Engineer: The target is the cell division control protein 45 homolog from Saccharolobus solfataricus.

Target sequence: MVKRNSKEIVMEVFLGEPNNQEIREVVRNVYSKDNLCLSAYYSIEPILFSFIISKNTKNSFTLSFIPEECETQIRLDANGKWIIDNKKKYFLGQNSFCSYLPITAEDVLPIVSCIITSTILDRRSLSEWELETIREMEKFDMTIEKNLKIPAYKTLPAFLSLMFSLDPYIPGISGNRENAISLIREVNASEISKLEDLNESQLNTLLFRIISTIVKENPKFTRDDIITDRFFYLDYDILELAFSLIYSFDTIGSNEILQFVLSSSYAEALISRFRQTLSKGFSINSIENKQSYYIVETSNLTSPLLAQIILLQLQKIRRDKMIVIRDNDRLFTSRFFIPSVKKEGLIKIDDRVKNLIGI

Starting nanobody, numbered sequentially: EVQLVESGGGLVQPGGSLRLSCAASGFTFSSYAMYWYRQAPGKGRELVAGISSGGSTYYADSVKGRFTISRDNAKNTLYLQMNSLRPEDTAVYYCATYTIEGDKVTIYWGQGTLVTVSS

Computed backbone of the complex, before any changes:
């Protein structure tokens, strides 16, 4: 019996599952344009999507952050993600724009990095469609395994992997060298041991300590939040690379994303810069909730976007206001939070900027 | 109005040499990094070499020691000297650059020049 109330029909058409084959065809048609102009919002995912497409256009490609300037548009609203092309709208739900790109050997790394970055920024799990898309990359030697959601757990000393963990953020451990070392000693492991090398007893003790610490701030955190699908390509840990991309995008700008898309070996520079920054240690010292922004006092954490990612996990903020970092006597944010300023990377909050953004 | 026009492609025997040129117009050439890409049949475009506005160079491992990128800012021309050519170098070679201006990032591609390495 068909329901007279069209709620079920509306939810399937409007708020239900995307038509993935139709969206894939739209993306293919966008590739075929000789001169492509694409309007997007200022964020890592639309920028990665756009730059990957640009490698395959015939003549020129323009990415514009001016709304509706181009006939091809990628948008985000309260319902999810949209592609607009030739005045038609295509709903993606929460799926990454990059999950609809053609997969070639040359683009595996930027595509998978885009998908994983999208899940971090959106604070969500991979969809079934996104996971199926990444599994297609196994023919190009993508490695997929269920394991620790801790960066570089195969390659770094365990205390560094713990110290570098931003999602999950581990209170008292993330950014804290001495406490990360102490935790590794508590589970009877060597400071030079890798997390991958822990035996079952050591691992279970470690996970108990981590979960016990996190649940004090997030009571719903479970083992399923720290044992997840992990992705590796050309020896890169895609989780670590995704955070390295977020850091360089937020602190330096979209040119870092372009360099990565144009040359996948740029991943080494991104990861090295991120590791060097994190190795100094960092802390979030206090939060002030102002009318139109949060002031976050930090030591050595210069990315307002990374601070947002951490503070949302700790349930200390909502995604409703921009982040302003105070580091000693410096007060700044990034273009991600005030894109109208049109300056890439970090933006000092001075009188000129306050006037431009009305604060 | 930005135009990139490649030339110098052709058929060459293994071990031979070619010099590609890219004539650039419609922008301040000396201010921008320039790139050579190539696309073999059935494959995506891959970076071959790059040269910054200041003259710093980059090469893909597959061409290092065999190819040399250079630029002549007075003539608005980018070059790729290709030596010791191999059949796997067969591809369409593209010149590229990009501009970043406030709200816009634009990437420009040339039309390509075919290089065939075959006996």
């Amino acid at each position: 019996m068909v329901k007279r109330n069209s709620k079920e029909i509306v939810m399937e058409v409007f708020l239900g599952e995307p038509n993935n084959q139709e969206i894939r065809e739209v993306v293919r048609n966008v590739y075929s344009k000789d001169n492509l102009c694409l309007s997007a919002y200022y964020s890592i995912e639309p920028i990665l999507f756009s730059f990957i497409i640009s490698k395959n256009t015939k003549n020129s490609f323009t990415l514009s952050f001016i709304p509706e300037e181009c006939e091809t548009q990628i948008r985000l609203d309260a319902n999810g993600k949209w592609i607009i092309d030739n005045k038609k709208k295509y709903f993606l739900g929460q799926n990454s724009f990059c999950s609809y790109l053609p997969i070639t050997a040359e683009d595996v790394l930027p595509i998978v990095s885009c998908i994983i970055t999208s899940t971090i920024l959106d604070r969500r799990s991979l969809s079934e469609w996104e996971l199926e898309t990444i599994r297609e990359m196994e023919k190009f030697d993508m490695t997929i395994e269920k394991n620790l959601k801790i960066p570089a757990y195969k390659t770094l000393p365990a205390f560094l992997s713990l110290m570098f963990s931003l999602d999950p953020y581990i209170p008292g451990i993330s950014g804290n060298r001495e406490n990360a070392i102490s935790l590794i000693r508590e589970v009877n492991a060597s400071e030079i041991s890798k997390l991958e090398d822990l035996n079952e007893s050591q691992l279970n003790t470690l996970l108990f300590r981590i979960i016990s610490t996190i649940v004090k701030e997030n009571p719903k955190f479970t083992r399923d939040d720290i044992i997840t699908d992990r992705f590796f390509y050309l020896d890169y840990d895609i989780l670590e690379l995704a955070f390295s991309l977020i850091y360089s995008f937020d602190t330096i700008g979209s040119n870092e994303i372009l360099q990565f898309v144009l040359s996948s070996s740029y991943a080494e520079a991104l990861i090295s810069r991120f590791r060097q920054t994190l190795s100094k240690g960092f802390s979030i010292n206090s939060i002030e909730n102002k009318q139109s922004y949060y002031i976050v006092e930090t030591s050595n954490l210069t990315s307002p976007l990374l601070a947002q990612i951490i503070l949302l996990q700790l349930q200390k903020i909502r995604r409703d206001k921009m982040i302003v970092i105070r580091d000693n006597d410096r007060l700044f944010t990034s273009r991600f939070f005030i894109p109208s300023v049109k300056k890439e990377g970090l933006i000092k909050i001075d009188d000129r900027v306050k006037n431009l953004i009305g604060i | 109005e930005v135009q990139l026009v490649e030339s110098g492609g052709g058929l060459v025997q293994p071990g031979g040499s070619l010099r590609l040129s890219c004539a650039a117009s419609g922008f301040t050439f000396s201010s921008y990094a320039m790139y050579w890409y190539r696309q073999a049949p059935g494959k995506g475009r891959e970076l071959v070499a790059g040269i910054s506005s200041g003259g710093s160079t980059y090469y893909a491992d597959s061409v290092k020691g065999r190819f040399t990128i250079s630029r002549d800012n007075a003539k608005n021309t980018l070059y790729l000297q290709m030596n010791s050519l191999r059949p796997e170098d067969t591809a369409v070679y593209y010149c590229a650059t990009y501009t970043i201006e406030g709200d816009k990032v634009t990437i420009y591609w040339g039309q390509g020049t075919l290089v065939t390495v075959s006996s």

Analyst: All structures and binding changes here come from computed predictions, not measurements.

Engineer: Round one is Y37F+L47F+V105I. The binder's framework residues Y37 and L47 rest on target L262 and S263 respectively, and V105 in CDR3 touches target F51. Does this tend to improve or spoil binding?

Analyst: It is predicted to improve it, and becomes the running best. F37 keeps target L262, while F47 reaches both L262 and S263. I105 still meets target F51 and pairs backbones with target L63. Larger hydrophobic side chains may cover these patches better, but no single swap can take the credit.

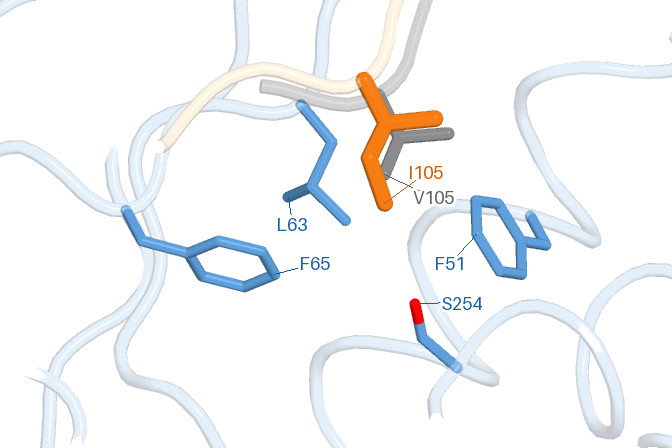
V105I, with the old side chain gray, the new one orange, and target F51, L63, F65 and S254 blue. In every panel, a dashed line is a polar contact in that particular model; the text goes by what most predictions agree on, which may be fewer bonds.

Engineer: Next is I100H+D103M+I105Q, all in CDR3. I100 grazes target N255, D103 forms salt bridges with target R335 and K342, and I105 leans on target F51. Does this weaken or strengthen binding?

Analyst: Neither; predicted binding is steady, so the swaps are dropped. H100 has no lasting contact. M103 loses the salt bridges but lies against target F65, I66, P339 and S340, and Q105 exchanges target F51 for a hydrogen bond to target S254. Gains and losses may cancel.

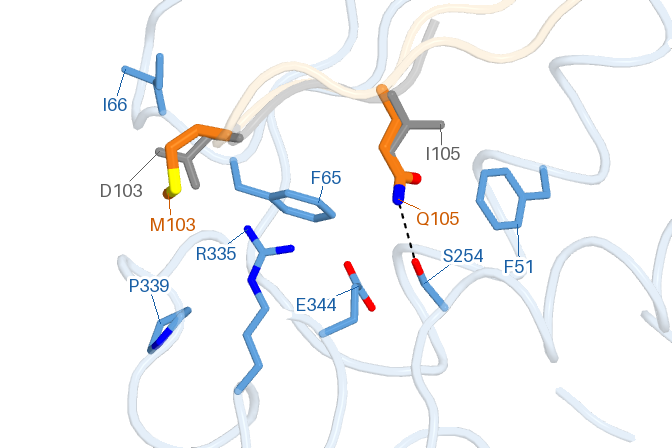
D103M+I105Q beside target F51, F65, I66, S254, R335 and P339.

Engineer: F37Y+F47L+A96V restores the two framework residues by target L262 and S263, and changes A96, which has no stable target contact at the base of CDR3. Determine whether binding rises.

Analyst: Yes, it rises in the prediction, giving a new running best. Y37 touches target K55 and L262 and hydrogen-bonds to the L262 backbone. L47 keeps target S263, and its backbone bonds to target E106. The restored hydroxyl may help, though it is not isolated. V96 makes no steady contact, so any contribution is presumably indirect.

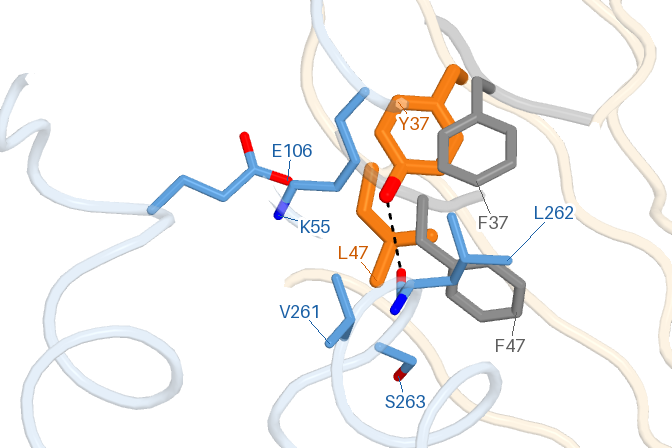
F37Y+F47L near target K55, E106, V261, L262 and S263.

Engineer: In G44E+S52Y, framework G44 has no stable partner, and S52 in CDR2 just brushes target Q259. Would this bind any differently from the running best?

Analyst: Yes, it is predicted to bind far more weakly, and is discarded. E44 meets target T104, while Y52 lies on target Q259 and Y266 and hydrogen-bonds to S263. Binder A33 and Y58 lose their contacts with target Q259 and Y266, suggesting that the ring displaces its neighbours.

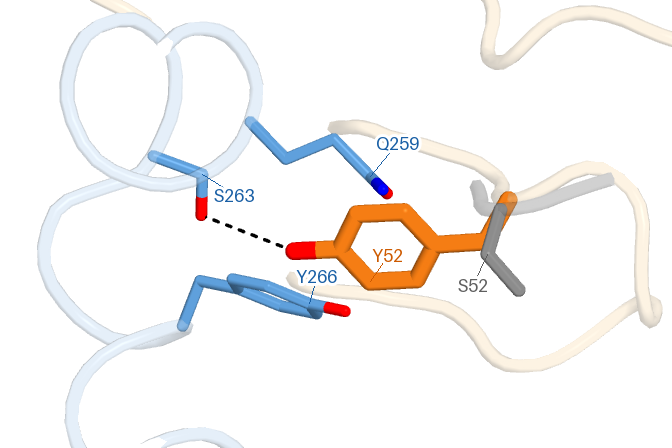
S52Y with target Q259, S263 and Y266.

Engineer: Consider Y37F+I100R+K104R+I107L. Y37 bonds to the backbone of target L262. In CDR3, I100 touches target N255, L258 and E344, K104 pairs with target E69, and I107 rests on target S54 and F61. Is this a worse binder than the running best?

Analyst: No, it is expected to bind about the same, and is not kept. R100 gains a salt bridge to target E344 and a hydrogen bond to S254, and R104 retains target E69. F37 loses the hydroxyl's bond, and L107 keeps its backbone pairing with target F61 but not the packing, possibly offsetting those gains.

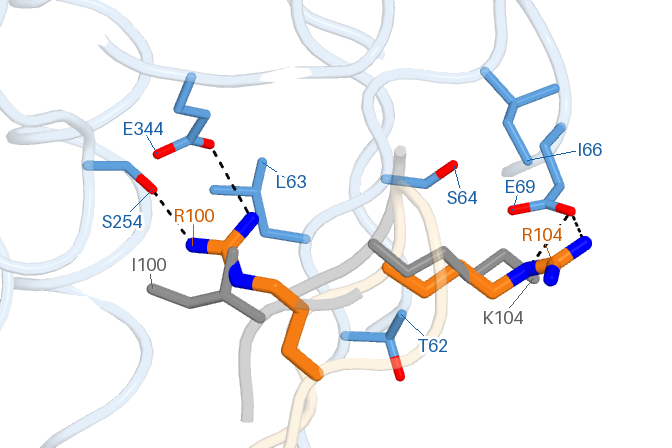
K104R+I100R among target T62, I66, E69, S254 and E344.

Engineer: S52Y+I100R+K104R starts from the same contacts: S52 near target Q259, I100 on target N255, L258 and E344, and K104 on target T62 and E69. Does it make the binder stick better?

Analyst: No, modelled binding stays roughly where it was, and the running best stands. Y52 hydrogen-bonds to target Q259, and the arginines pair with target E344 and E69. R100 also approaches the positive target R335, which may temper its benefit.

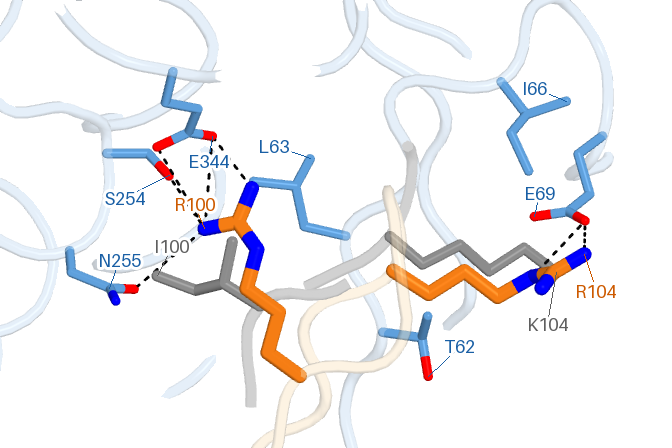
I100R+K104R with target T62, E69, S254, N255 and E344.

Engineer: G50A adds a methyl group at a CDR2 position with no steady target contact. Does it tend to improve or spoil binding?

Analyst: It seems to do neither in the prediction, so it is set aside. A50 only skims target S263, probably too lightly to matter alone.

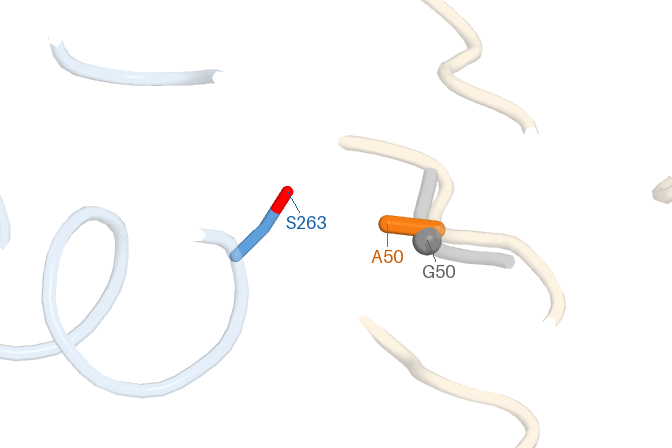
G50A next to target S263.

Engineer: Now S52Y alone replaces the serine that grazes target Q259. Does it weaken or strengthen binding?

Analyst: It weakens predicted binding and is dropped. Y52 again takes target Q259 and Y266 at the expense of binder A33 and Y58. Tyrosine seems to carry a cost here, which the arginines may have offset in round six. The larger fall in round four suggests G44E adds harm in that combination.

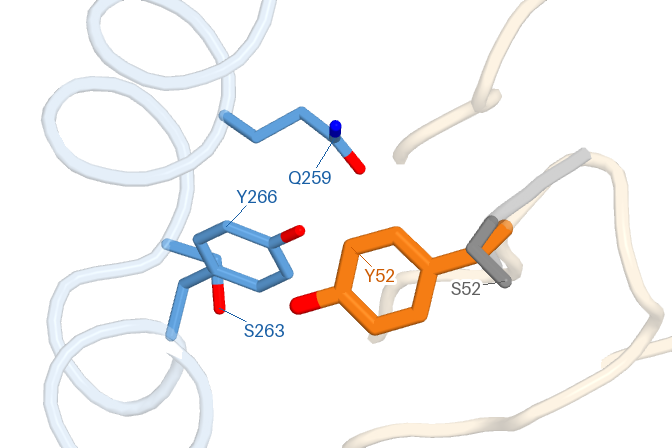
S52Y beside target Q259, S263 and Y266.

Engineer: Take L47F+G50A+I100R. L47 contacts target S263 and E106, G50 has no firm partner, and I100 lies against target N255, L258 and E344. Determine whether binding rises.

Analyst: Yes, computed binding rises, and this becomes the running best. F47 keeps the leucine's contacts, and A50 brushes target S263. R100 bonds to target S254 and forms a salt bridge with E344, despite target R335 nearby. Binder Y35 also gains a hydrogen bond to target Q259. G50A alone and the earlier R100 combinations bring no gain, so the benefit may depend on F47 or on the swaps acting together.

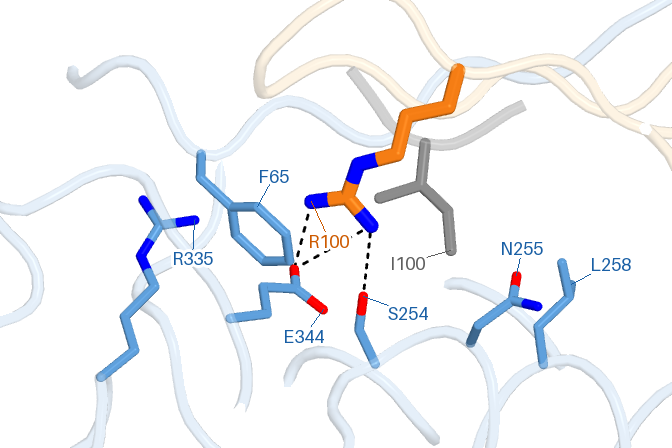
I100R among target S254, N255, L258, R335 and E344.

Engineer: Q13K+G44E+K104R changes two framework residues without stable contacts, plus K104, which touches target T62, S64 and E69. Would binding differ from the running best?

Analyst: No, predicted binding is essentially no different, and nothing carries forward. K13 has no steady partner, E44 touches target T104, and R104 preserves the salt bridge to target E69. G44E is thus tolerated in this setting.

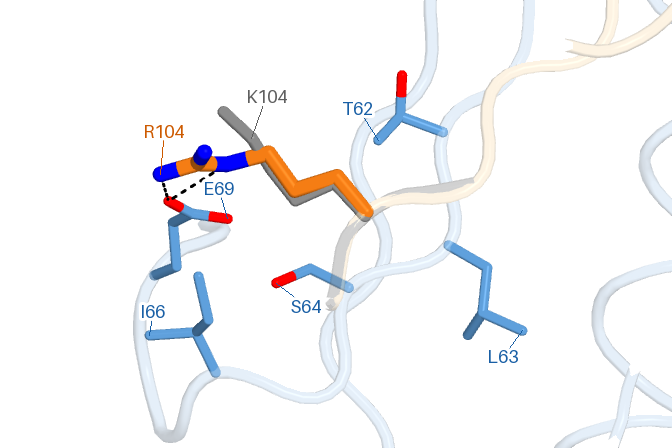
K104R near target T62, S64, I66 and E69.

Engineer: In Y37F+S52F+K104R, Y37 contacts target K55 and the L262 backbone, S52 now has no steady contact, and K104 pairs with target E69. Is the result a worse binder?

Analyst: No, it is modelled to bind about the same, so the running best stays. F37 rests on target L262 without the hydrogen bond, F52 covers target Q259 and Y266, and R104 keeps its salt bridge. A new bond from binder Y59's backbone to target S265 may help balance the loss.

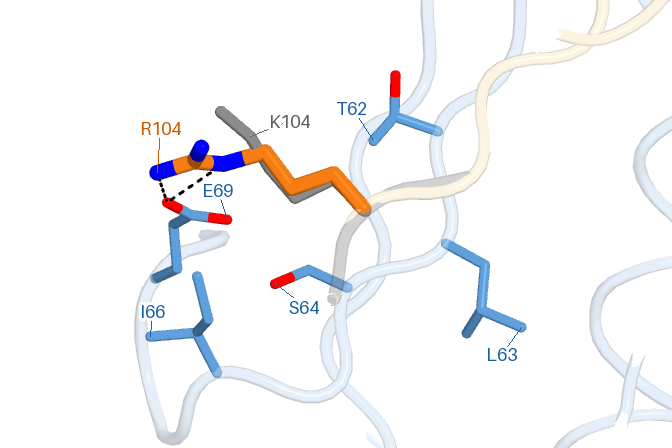
K104R with target T62, L63, S64, I66 and E69.

Engineer: M34A+T77S alters CDR1 and the framework, where neither residue holds a target contact. Does the binder stick better?

Analyst: No, expected binding hardly moves, and the swaps are left behind. Neither new residue engages the target, which probably explains it.

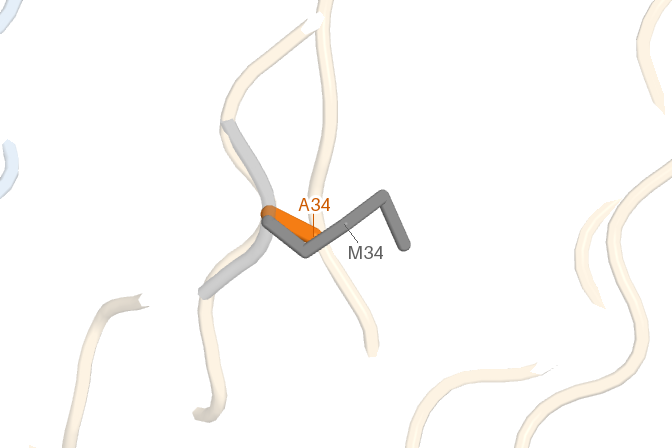
M34A, with no target residue close enough to draw.

Engineer: Y98H+D103W lies in CDR3. Y98 bonds to target N255 and touches L258, while D103 meets target F65 and K342 and forms a salt bridge with R335. Does this tend to improve or spoil binding?

Analyst: It tends to spoil predicted binding, and is rejected. H98 keeps both of the tyrosine's contacts. W103 spreads over target I66, S340, V341 and K342 but loses the salt bridge. Since M103 loses it too in round two without a net penalty, charge may not be the whole story; tryptophan's bulk or the smaller H98 could contribute.

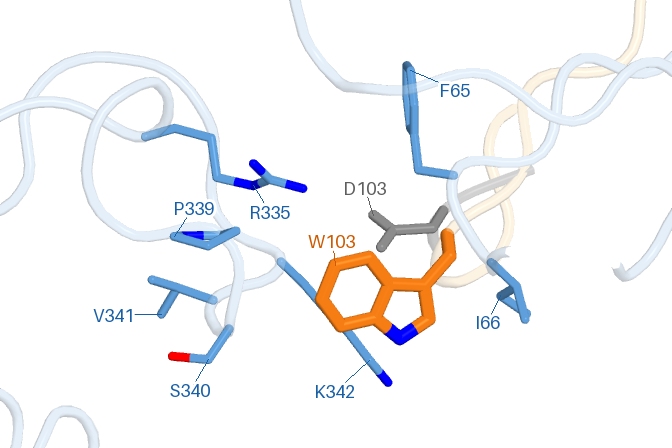
D103W among target F65, I66, R335, S340, V341 and K342.

Engineer: S52F+K104R replaces the unengaged serine and the lysine on target T62, S64 and E69. Does it weaken or strengthen binding?

Analyst: Neither; it holds steady in the prediction and is not adopted. F52 lies on target Q259 and Y266, and R104 touches target I66 while pairing with E69. Binder I107 and Y108 lose contacts with target S54 and S60, perhaps cancelling any gain.

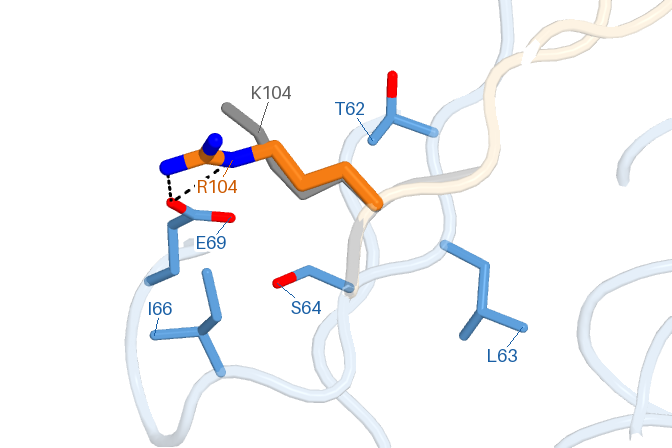
K104R beside target T62, S64, I66 and E69.

Engineer: Which design is best overall?

Analyst: The one from round nine, which carries L47F+G50A+A96V+I100R+V105I and is predicted to bind far better than the start, with a confidently modelled interface.

Final sequence: EVQLVESGGGLVQPGGSLRLSCAASGFTFSSYAMYWYRQAPGKGREFVAAISSGGSTYYADSVKGRFTISRDNAKNTLYLQMNSLRPEDTAVYYCVTYTREGDKITIYWGQGTLVTVSS

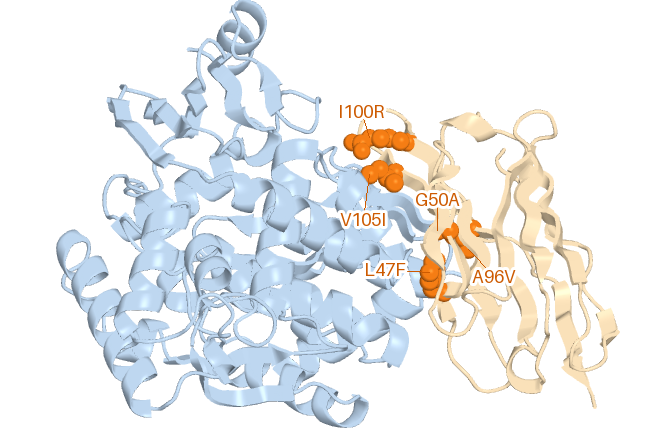
The final complex, with the target pale blue, the binder pale orange and the side chains that differ from the start as orange spheres.

Engineer: What does this target want from a binder?

Analyst: The predictions favor a CDR3 whose backbone at 103, 105 and 107 pairs with target F65, L63 and F61, with hydrophobic isoleucines at 105 and 107 against target F51. Charges complement this: binder D103 meets target R335, lysine or arginine at 104 meets target E69, and R100 meets target E344, though its gain appears only alongside F47 and A50. Binder Y98 holds target N255 and L258.

Outside CDR3, they favor aromatic side chains: binder Y35, Y37, F47 and Y58 along target Q259 to Y266, and binder W109 against target K55. They argue against tyrosine at binder position 52, especially with G44E, and against Y98H+D103W. A small serine suffices at 52, where extra contacts bring no predicted gain.